Researcher: The target is a transcription regulator PadR N-terminal domain-containing protein: MLELAILGFLAENPLHGYQLRHRIEHLSGHTRPVSDGSLYPAINRLVSAGLLERRTEPGASAAQRHTLSLTKAGHRELLCRLRDAKGLDISDGTRFFTILAFLSHLPDIADQHAVLRRRLEFLEQPASFFYDGERGLGADDTDDPYRRGMLTIARATSRAEKAWLREVLA

The starting minibinder is: SAALAEFLEEADFQMDMLLEKIEFLKNGLEGGLDEEERQEKIAETTVLLEQAIELYENAKARGSVTEEDFAKLFAVMEKSDQ

Predicted structure:
């Protein structure tokens, strides 16, 4: 999802690498720091694929400043990745929130809603962190205060997200 | 020659990131820092930028690069990520 966030933010404005890093870190609520060691290879892959371009400006001394911008192919790739979101992009909450952050770039609201329906259908599947045989345990089925907390929080989160998704899709 | 080109490109990226971080800090755009912390971070980042520039210029002047050069550049990157 690092590449998706790079494409998404650059679709809004050209940015320097540090500005881009800073925006991506904020998107995660500072829970997943972005290192230069992960960012540099990702930017290089996208430039080599023709999805980004790099414009060089004079800096200080030997240091040069680079502005990154999205190419037409990069914009098309962003839209394809958003529209075709599947698997972990739908089921992993962190990956889905990255998609959600840029979903409005899809020009057709029907395409936006198709992505949201995949997430809603996933969330409507019964699941638990803990099982007794095939029966998923709820918060009332455990004496462990921390497992009860996990199950309570997960239920509240799922309910809030489903309620919002149902409202948007109505 | 391929190793030298790779090194200079990585160092160029790191210098760009460090230069932009300094400007970001000077403009007060990094949240969660008081004035003293901000000035300390500017000073630390400036030292890292000077180290990266030195590595870049020395490798370019030699026309060659060593594994020690890559290790030193990686150390700059690791410190910058903190």
């Amino acid at each position: 999802m690092l590449e998706l966030a790079i494409l998404g933010f650059l679709a809004e404005n050209p940015l320097h690498g540090y500005q881009l890093r800073h925006r991506i870190e904020h998107l995660s609520g500072h829970t997943r720091p972005v290192s230069d060691g992960s960012l540099y290879p990702a930017i290089n892959r996208l430039v080599s694929a023709g999805l980004l371009e790099r414009r060089t400006e004079p800096g200080a001394s030997a240091a040069q400043r680079h502005t990154l911008s999205l190419t037409k192919a990069g914009h098309r790739e962003l839209l394809c990745r958003l529209r075709d979101a599947k698997g972990l992009d739908i089921s992993d909450g962190t990956r889905f929130f990255t998609i959600l952050a840029f979903l409005s770039h899809l020009p057709d609201i029907a395409d936006q809603h198709a992505v949201l329906r995949r997430r809603l259908e996933f969330l409507e599947q019964p699941a638990s962190f803990f099982y007794d045989g095939e029966r998923g345990l709820g918060a009332d089925d455990t004496d462990d205060p921390y497992r009860r907390g996990m199950l309570t929080i997960a239920r509240a989160t799922s309910r809030a997200e489903k309620a919002w998704l149902r409202e948007v899709l109505a | 020659s391929a190793a030298l080109a790779e090194f200079l490109e990585e160092a160029d990226f790191q210098m760009d990131m460090l230069l932009e971080k300094i400007e970001f800090l000077k403009n007060g755009l990094e949240g969660g820092l008081d004035e003293e912390e901000r000035q300390e971070k500017i000073a630390e980042t400036t030292v890292l930028l000077e180290q990266a520039i030195e590595l870049y210029e020395n490798a370019k002047a030699r026309g060659s690069v060593t594994e020690e050069d890559f290790a030193k550049l990686f150390a700059v990157m690791e410190k910058s990520d903190q």

Modeller: Every structure here, and every gain, loss or neutral result, is a computed estimate rather than a measurement.

Researcher: Glu9, in the binder's first helix, only grazes target Tyr40. Gain, loss or no change from Glu9→Asp?

Modeller: A predicted gain, so this variant becomes the reference, on which further substitutions build. Asp9 hydrogen-bonds to target Tyr40, though the benefit may simply come from a shorter side chain fitting better beside that helix.

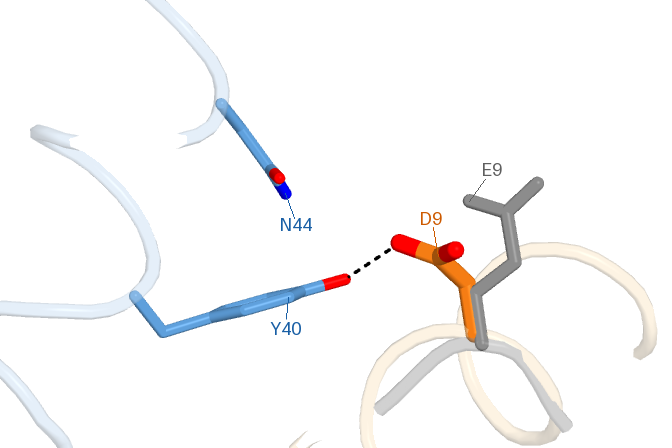
Glu9→Asp beside target Tyr40 and Asn44, with the old side chain gray, the new one orange and target residues blue. The close-ups each come from a single predicted structure, whose polar contacts are dashed; some don't hold up in repeat predictions, and the text doesn't count them.

Researcher: In the same binder helix, Asp12 lies against target His66 and hydrogen-bonds to it. How would Asp12→Pro change engagement?

Modeller: It greatly weakens predicted engagement, so Asp12 stays. No reliable bound arrangement emerges. Proline probably distorts the helix, besides removing the hydrogen-bonding carboxylate.

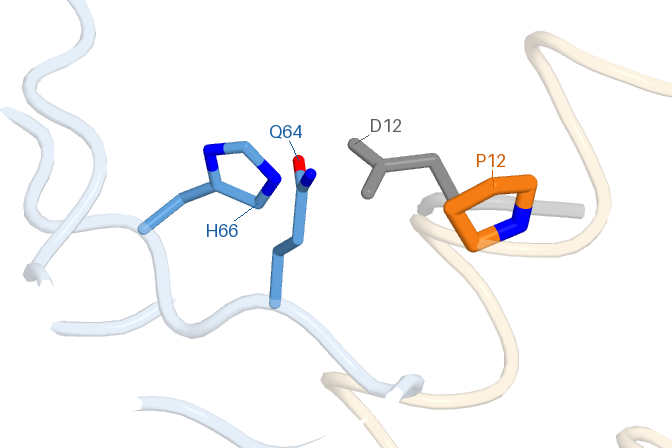
Asp12→Pro with target Gln64 and His66.

Researcher: Further along, binder Phe24 rests on target Tyr18 and His22. What is the expected outcome of Phe24→Tyr?

Modeller: Probably unchanged binding, and the reference keeps Phe24. Tyrosine retains those contacts and adds target Gln19, while binder Glu30 gains a hydrogen bond to target His22. Either aromatic ring seems to cover this patch adequately.

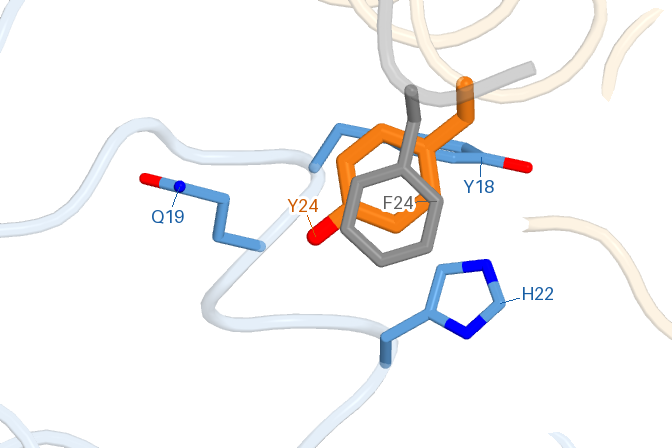
Phe24→Tyr with target Tyr18, Gln19 and His22.

Researcher: Tyr56, in the binder's second helix, touches Ala62 in a target loop. Would skipping Tyr56→Arg mean missing a better binder?

Modeller: No, predicted binding declines sharply, and the reference stands. Arginine finds no lasting target contact, and binder Asp12 loses its hold on target His66. A flexible, charged chain is probably a poor replacement for a ring beside alanine's methyl group.

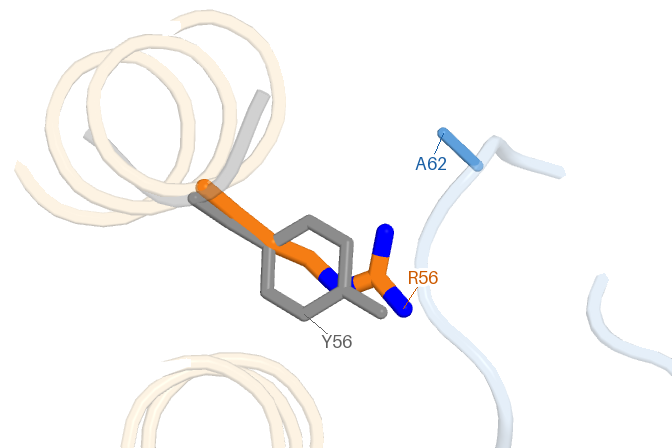
Tyr56→Arg with target Ala62.

Researcher: Leu19, in the binder's first helix, meets Gly59 and Arg65 of the target. Is the Leu19→Arg variant worth pursuing?

Modeller: No, it is predicted to bind worse. Arg19 touches target Ala63 instead. Binder Asp9 gains a salt bridge to target Arg54, but binder Glu23 loses its bridge to target Arg65. Added positive charge near Arg65 may be the trouble.

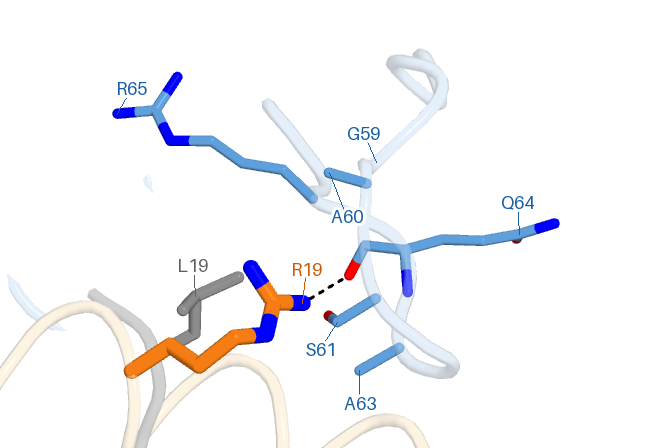
Leu19→Arg with target Gly59, Ala63 and Arg65.

Researcher: Binder Met17, also in the first helix, nestles among target Gly17, Tyr18, Arg21 and Asp36. Gain, loss or no change from Met17→Val?

Modeller: A large predicted loss, so Met17 stays. The binder cannot be placed with confidence. Valine is probably too short to fill that space, and its branching near the backbone suits helices poorly.

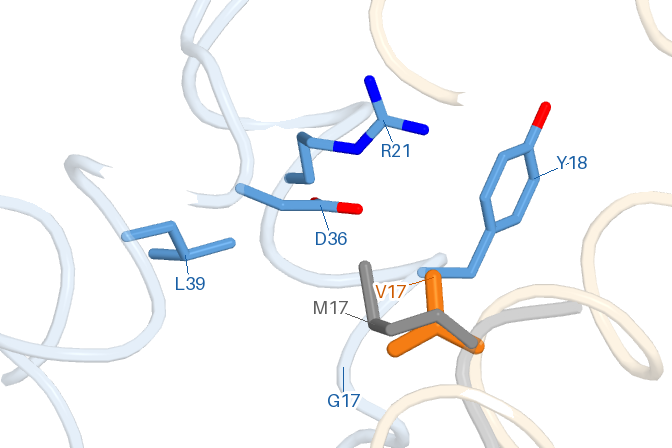
Met17→Val with target Gly17, Tyr18, Arg21 and Asp36.

Researcher: First-helix Glu10 leans on target Tyr40 and makes a backbone hydrogen bond with it, while binder Tyr56 touches target Ala62. How would Glu10→Leu with Tyr56→Phe change engagement?

Modeller: The pair strengthens modelled engagement, and both enter the reference. Each keeps its partner, although the backbone hydrogen bond goes. Binder Ile53 picks up target Ala63, and binder Met77 leaves target Gly37. Less polar side chains plausibly suit the target's ring and methyl group, but neither substitution can be credited alone.

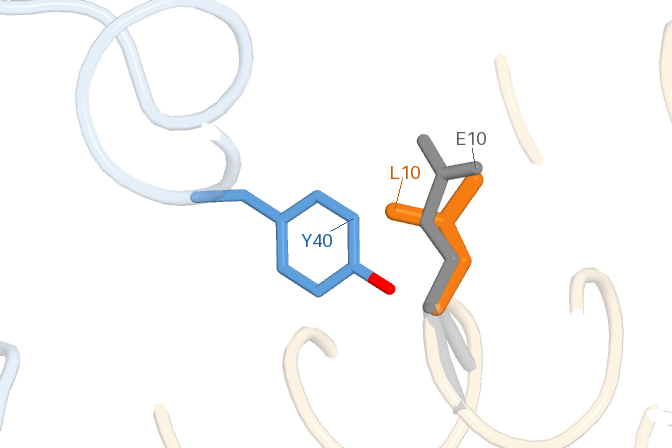
Glu10→Leu with target Tyr40.

Researcher: Glu20, in the binder's first helix, contacts target His16 and Tyr18 and forms a salt bridge with target Arg65. What is the expected outcome of Glu20→Gly?

Modeller: Probably improved binding, and Gly20 joins the reference. Glycine hardly reaches target Tyr18 and Arg65, but binder Asp16 now bridges to that arginine, and the binder's loop residue Glu30 settles against that tyrosine. Binder Phe56 eases off target Ala62. Removing bulk may let the neighbours fit better, outweighing glycine's usual cost in a helix.

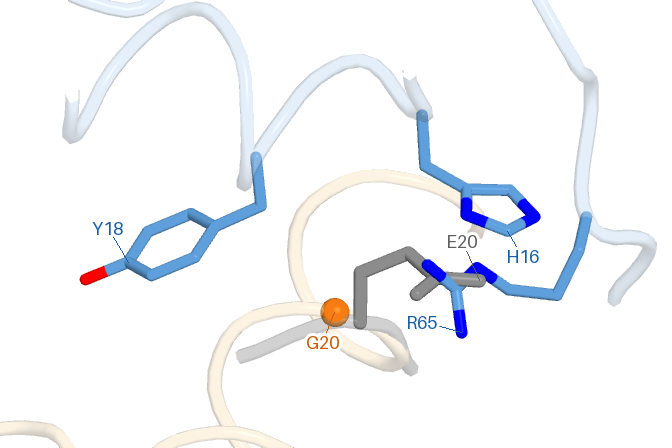
Glu20→Gly with target His16, Tyr18 and Arg65.

Researcher: The binder's first-helix Lys21 lies against target Tyr18, and its Phe56 just brushes target Ala62. Is a variant with Lys21→Glu and Phe56→Leu worth pursuing?

Modeller: No, its predicted binding is worse, so neither is kept. Glu21 still meets target Tyr18, but binder Glu30 loses its packing and hydrogen bond there, and Leu56 has no stable target contact. Repulsion between the glutamates could displace the binder's loop, though the substitutions' effects cannot be separated.

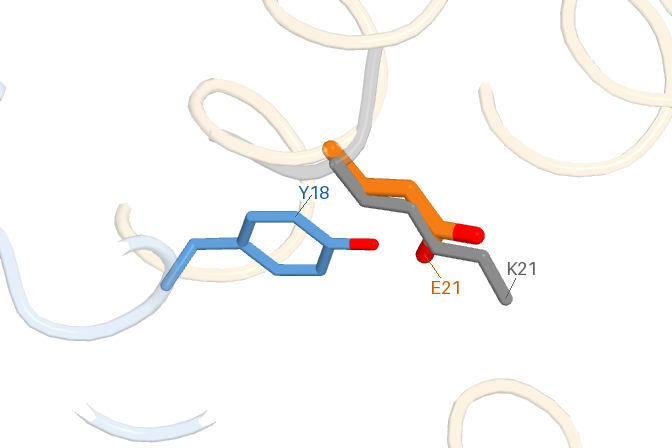
Lys21→Glu with target Tyr18.

Researcher: Binder Met17 still sits among target Gly17, Tyr18, Arg21 and Asp36. Gain, loss or no change from Met17→Phe?

Modeller: A large computed loss, leaving the reference as it is. The ring misses target Gly17 while keeping the other partners, and binder Phe56 regains target Ala62. Taken with valine, this suggests the site needs methionine's slender, flexible shape, and hydrophobicity alone is insufficient.

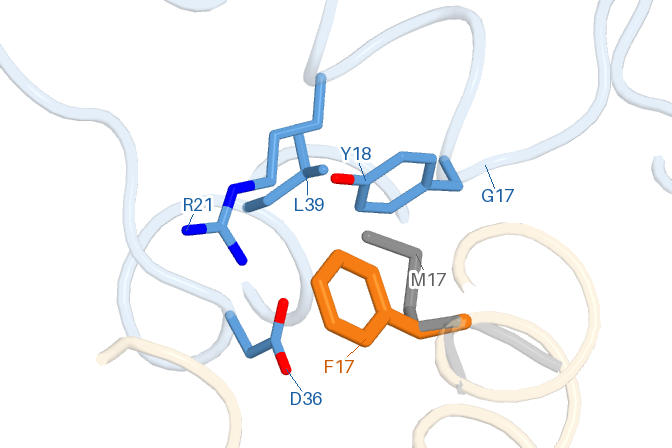
Met17→Phe with target Gly17, Tyr18, Arg21 and Asp36.

Researcher: Phe13, in the binder's first helix, presses against target Asp36, Leu39 and Tyr40. How would Phe13→Met change engagement?

Modeller: Predicted engagement is much weaker, so Phe13 stays. Methionine holds only target Tyr40, through packing and a backbone hydrogen bond, and binder Asp9 stops resting on that ring. A broad, flat side chain probably covers this target helix better.

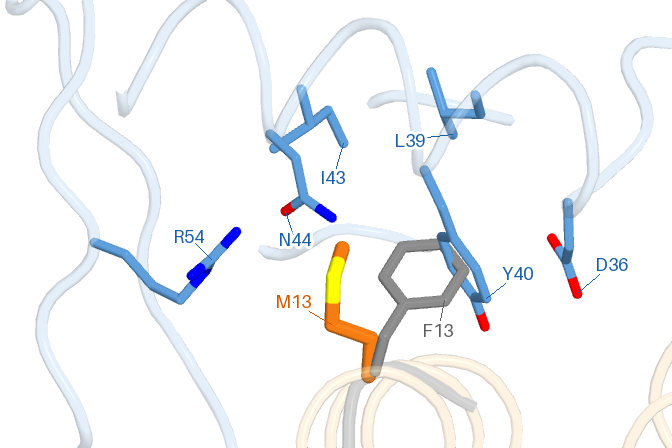
Phe13→Met with target Asp36, Leu39 and Tyr40.

Researcher: Binder Leu19 now touches target Ala63 and Arg65. Would skipping Leu19→Ala mean missing a better binder?

Modeller: No, it is predicted to bind about the same, and Leu19 remains. Alanine keeps the contact with target Arg65, while binder Ile53 gains one with target Ala62. Leucine's extra bulk apparently contributes little.

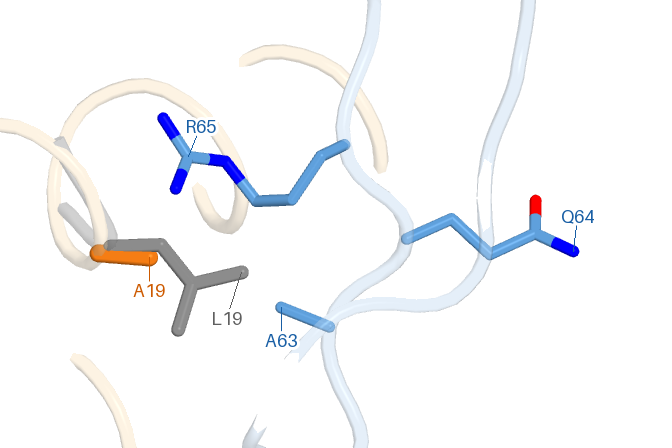
Leu19→Ala with target Ala63, Gln64 and Arg65.

Researcher: With binder Leu19 on target Ala63 and Arg65, and binder Gly20 skimming target Tyr18 and Arg65, is Leu19→Gly plus Gly20→Leu worth pursuing?

Modeller: No, modelled binding is far worse, and the reference holds. Gly19 makes no persistent contact. Leu20 reaches target His16, Tyr18 and Arg65, but binder Asp16 loses its salt bridge to that arginine. Bulk at position 20 may obstruct the bridge, or Gly19 may loosen the helix, or both.

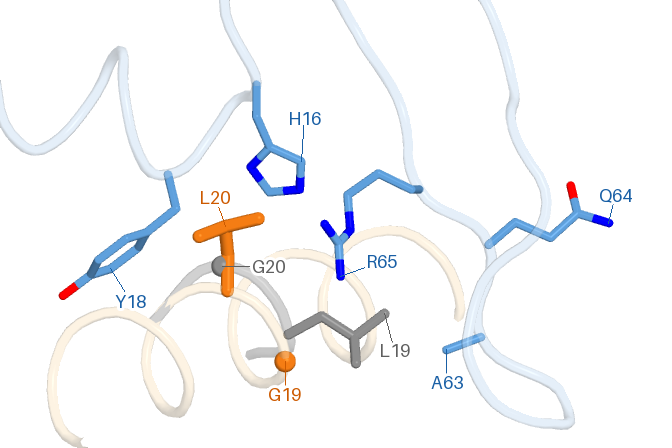
Gly20→Leu and Leu19→Gly with target His16, Tyr18, Ala63 and Arg65.

Researcher: Binder Leu10 rests on target Tyr40. Binder Asp16 lies against target Arg65 and His66, forming a salt bridge with the former and a hydrogen bond to the latter's backbone. What is the expected outcome of Leu10→Ser with Asp16→Glu?

Modeller: Probably much diminished binding, so neither carries forward. Ser10 still touches target Tyr40 and adds a backbone hydrogen bond. Glu16 keeps its contacts except the salt bridge, and binder Leu19 slips off target Arg65. The longer acid may misplace its charge, and serine offers little nonpolar surface, but either could dominate.

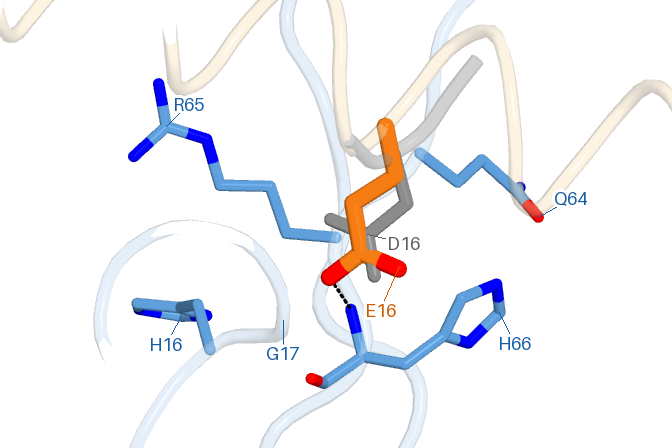
Asp16→Glu with target Arg65 and His66.

Researcher: Binder Asp9 now sits against target Tyr40, hydrogen-bonding to it and to target Asn44. Gain, loss or no change from Asp9→Ala?

Modeller: Essentially no predicted change, so Asp9 stays. Alanine loses the hydrogen bonds and scarcely reaches target Tyr40. The earlier gain here may therefore owe more to removing glutamate than to aspartate's bonds.

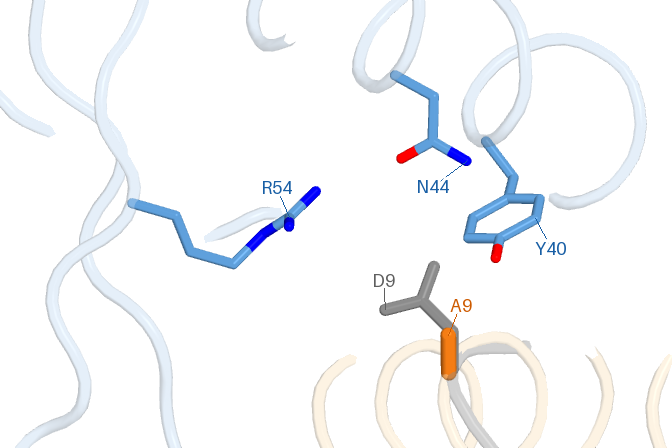
Asp9→Ala with target Tyr40, Asn44 and Arg54.

Researcher: Which variant is best overall?

Modeller: The one carrying Glu9→Asp, Glu10→Leu, Glu20→Gly and Tyr56→Phe. It is predicted to bind far better than the start, with a confidently modelled interface: SAALAEFLDLADFQMDMLLGKIEFLKNGLEGGLDEEERQEKIAETTVLLEQAIELFENAKARGSVTEEDFAKLFAVMEKSDQ

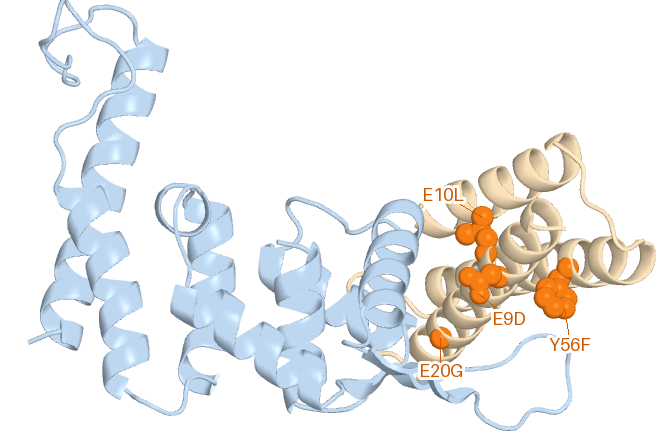
The final complex, with the target pale blue, the binder pale orange and side chains that differ from the start as orange spheres.

Researcher: What does this target want from a binder?

Modeller: The predictions favor an interface carried mainly by the binder's first helix. At its centre, they prefer aromatic Phe13 across target Asp36, Leu39 and Tyr40, and flexible Met17 reaching target Gly17. Short acids at binder positions 12 and 16 suit target His66 and Arg65. Leucine at 10, lysine at 21 and a ring at 56 also appear favorable, although positions 10, 16 and 21 change only in paired substitutions.

Small side chains are favored at binder positions 9 and 20, even where a larger one makes more contact. Position 19 accepts leucine or alanine, and 24 accepts phenylalanine or tyrosine. The predictions argue against proline at 12, arginine at 19 or 56, bulk at 20, and treating hydrophobic residues as interchangeable at 13 and 17.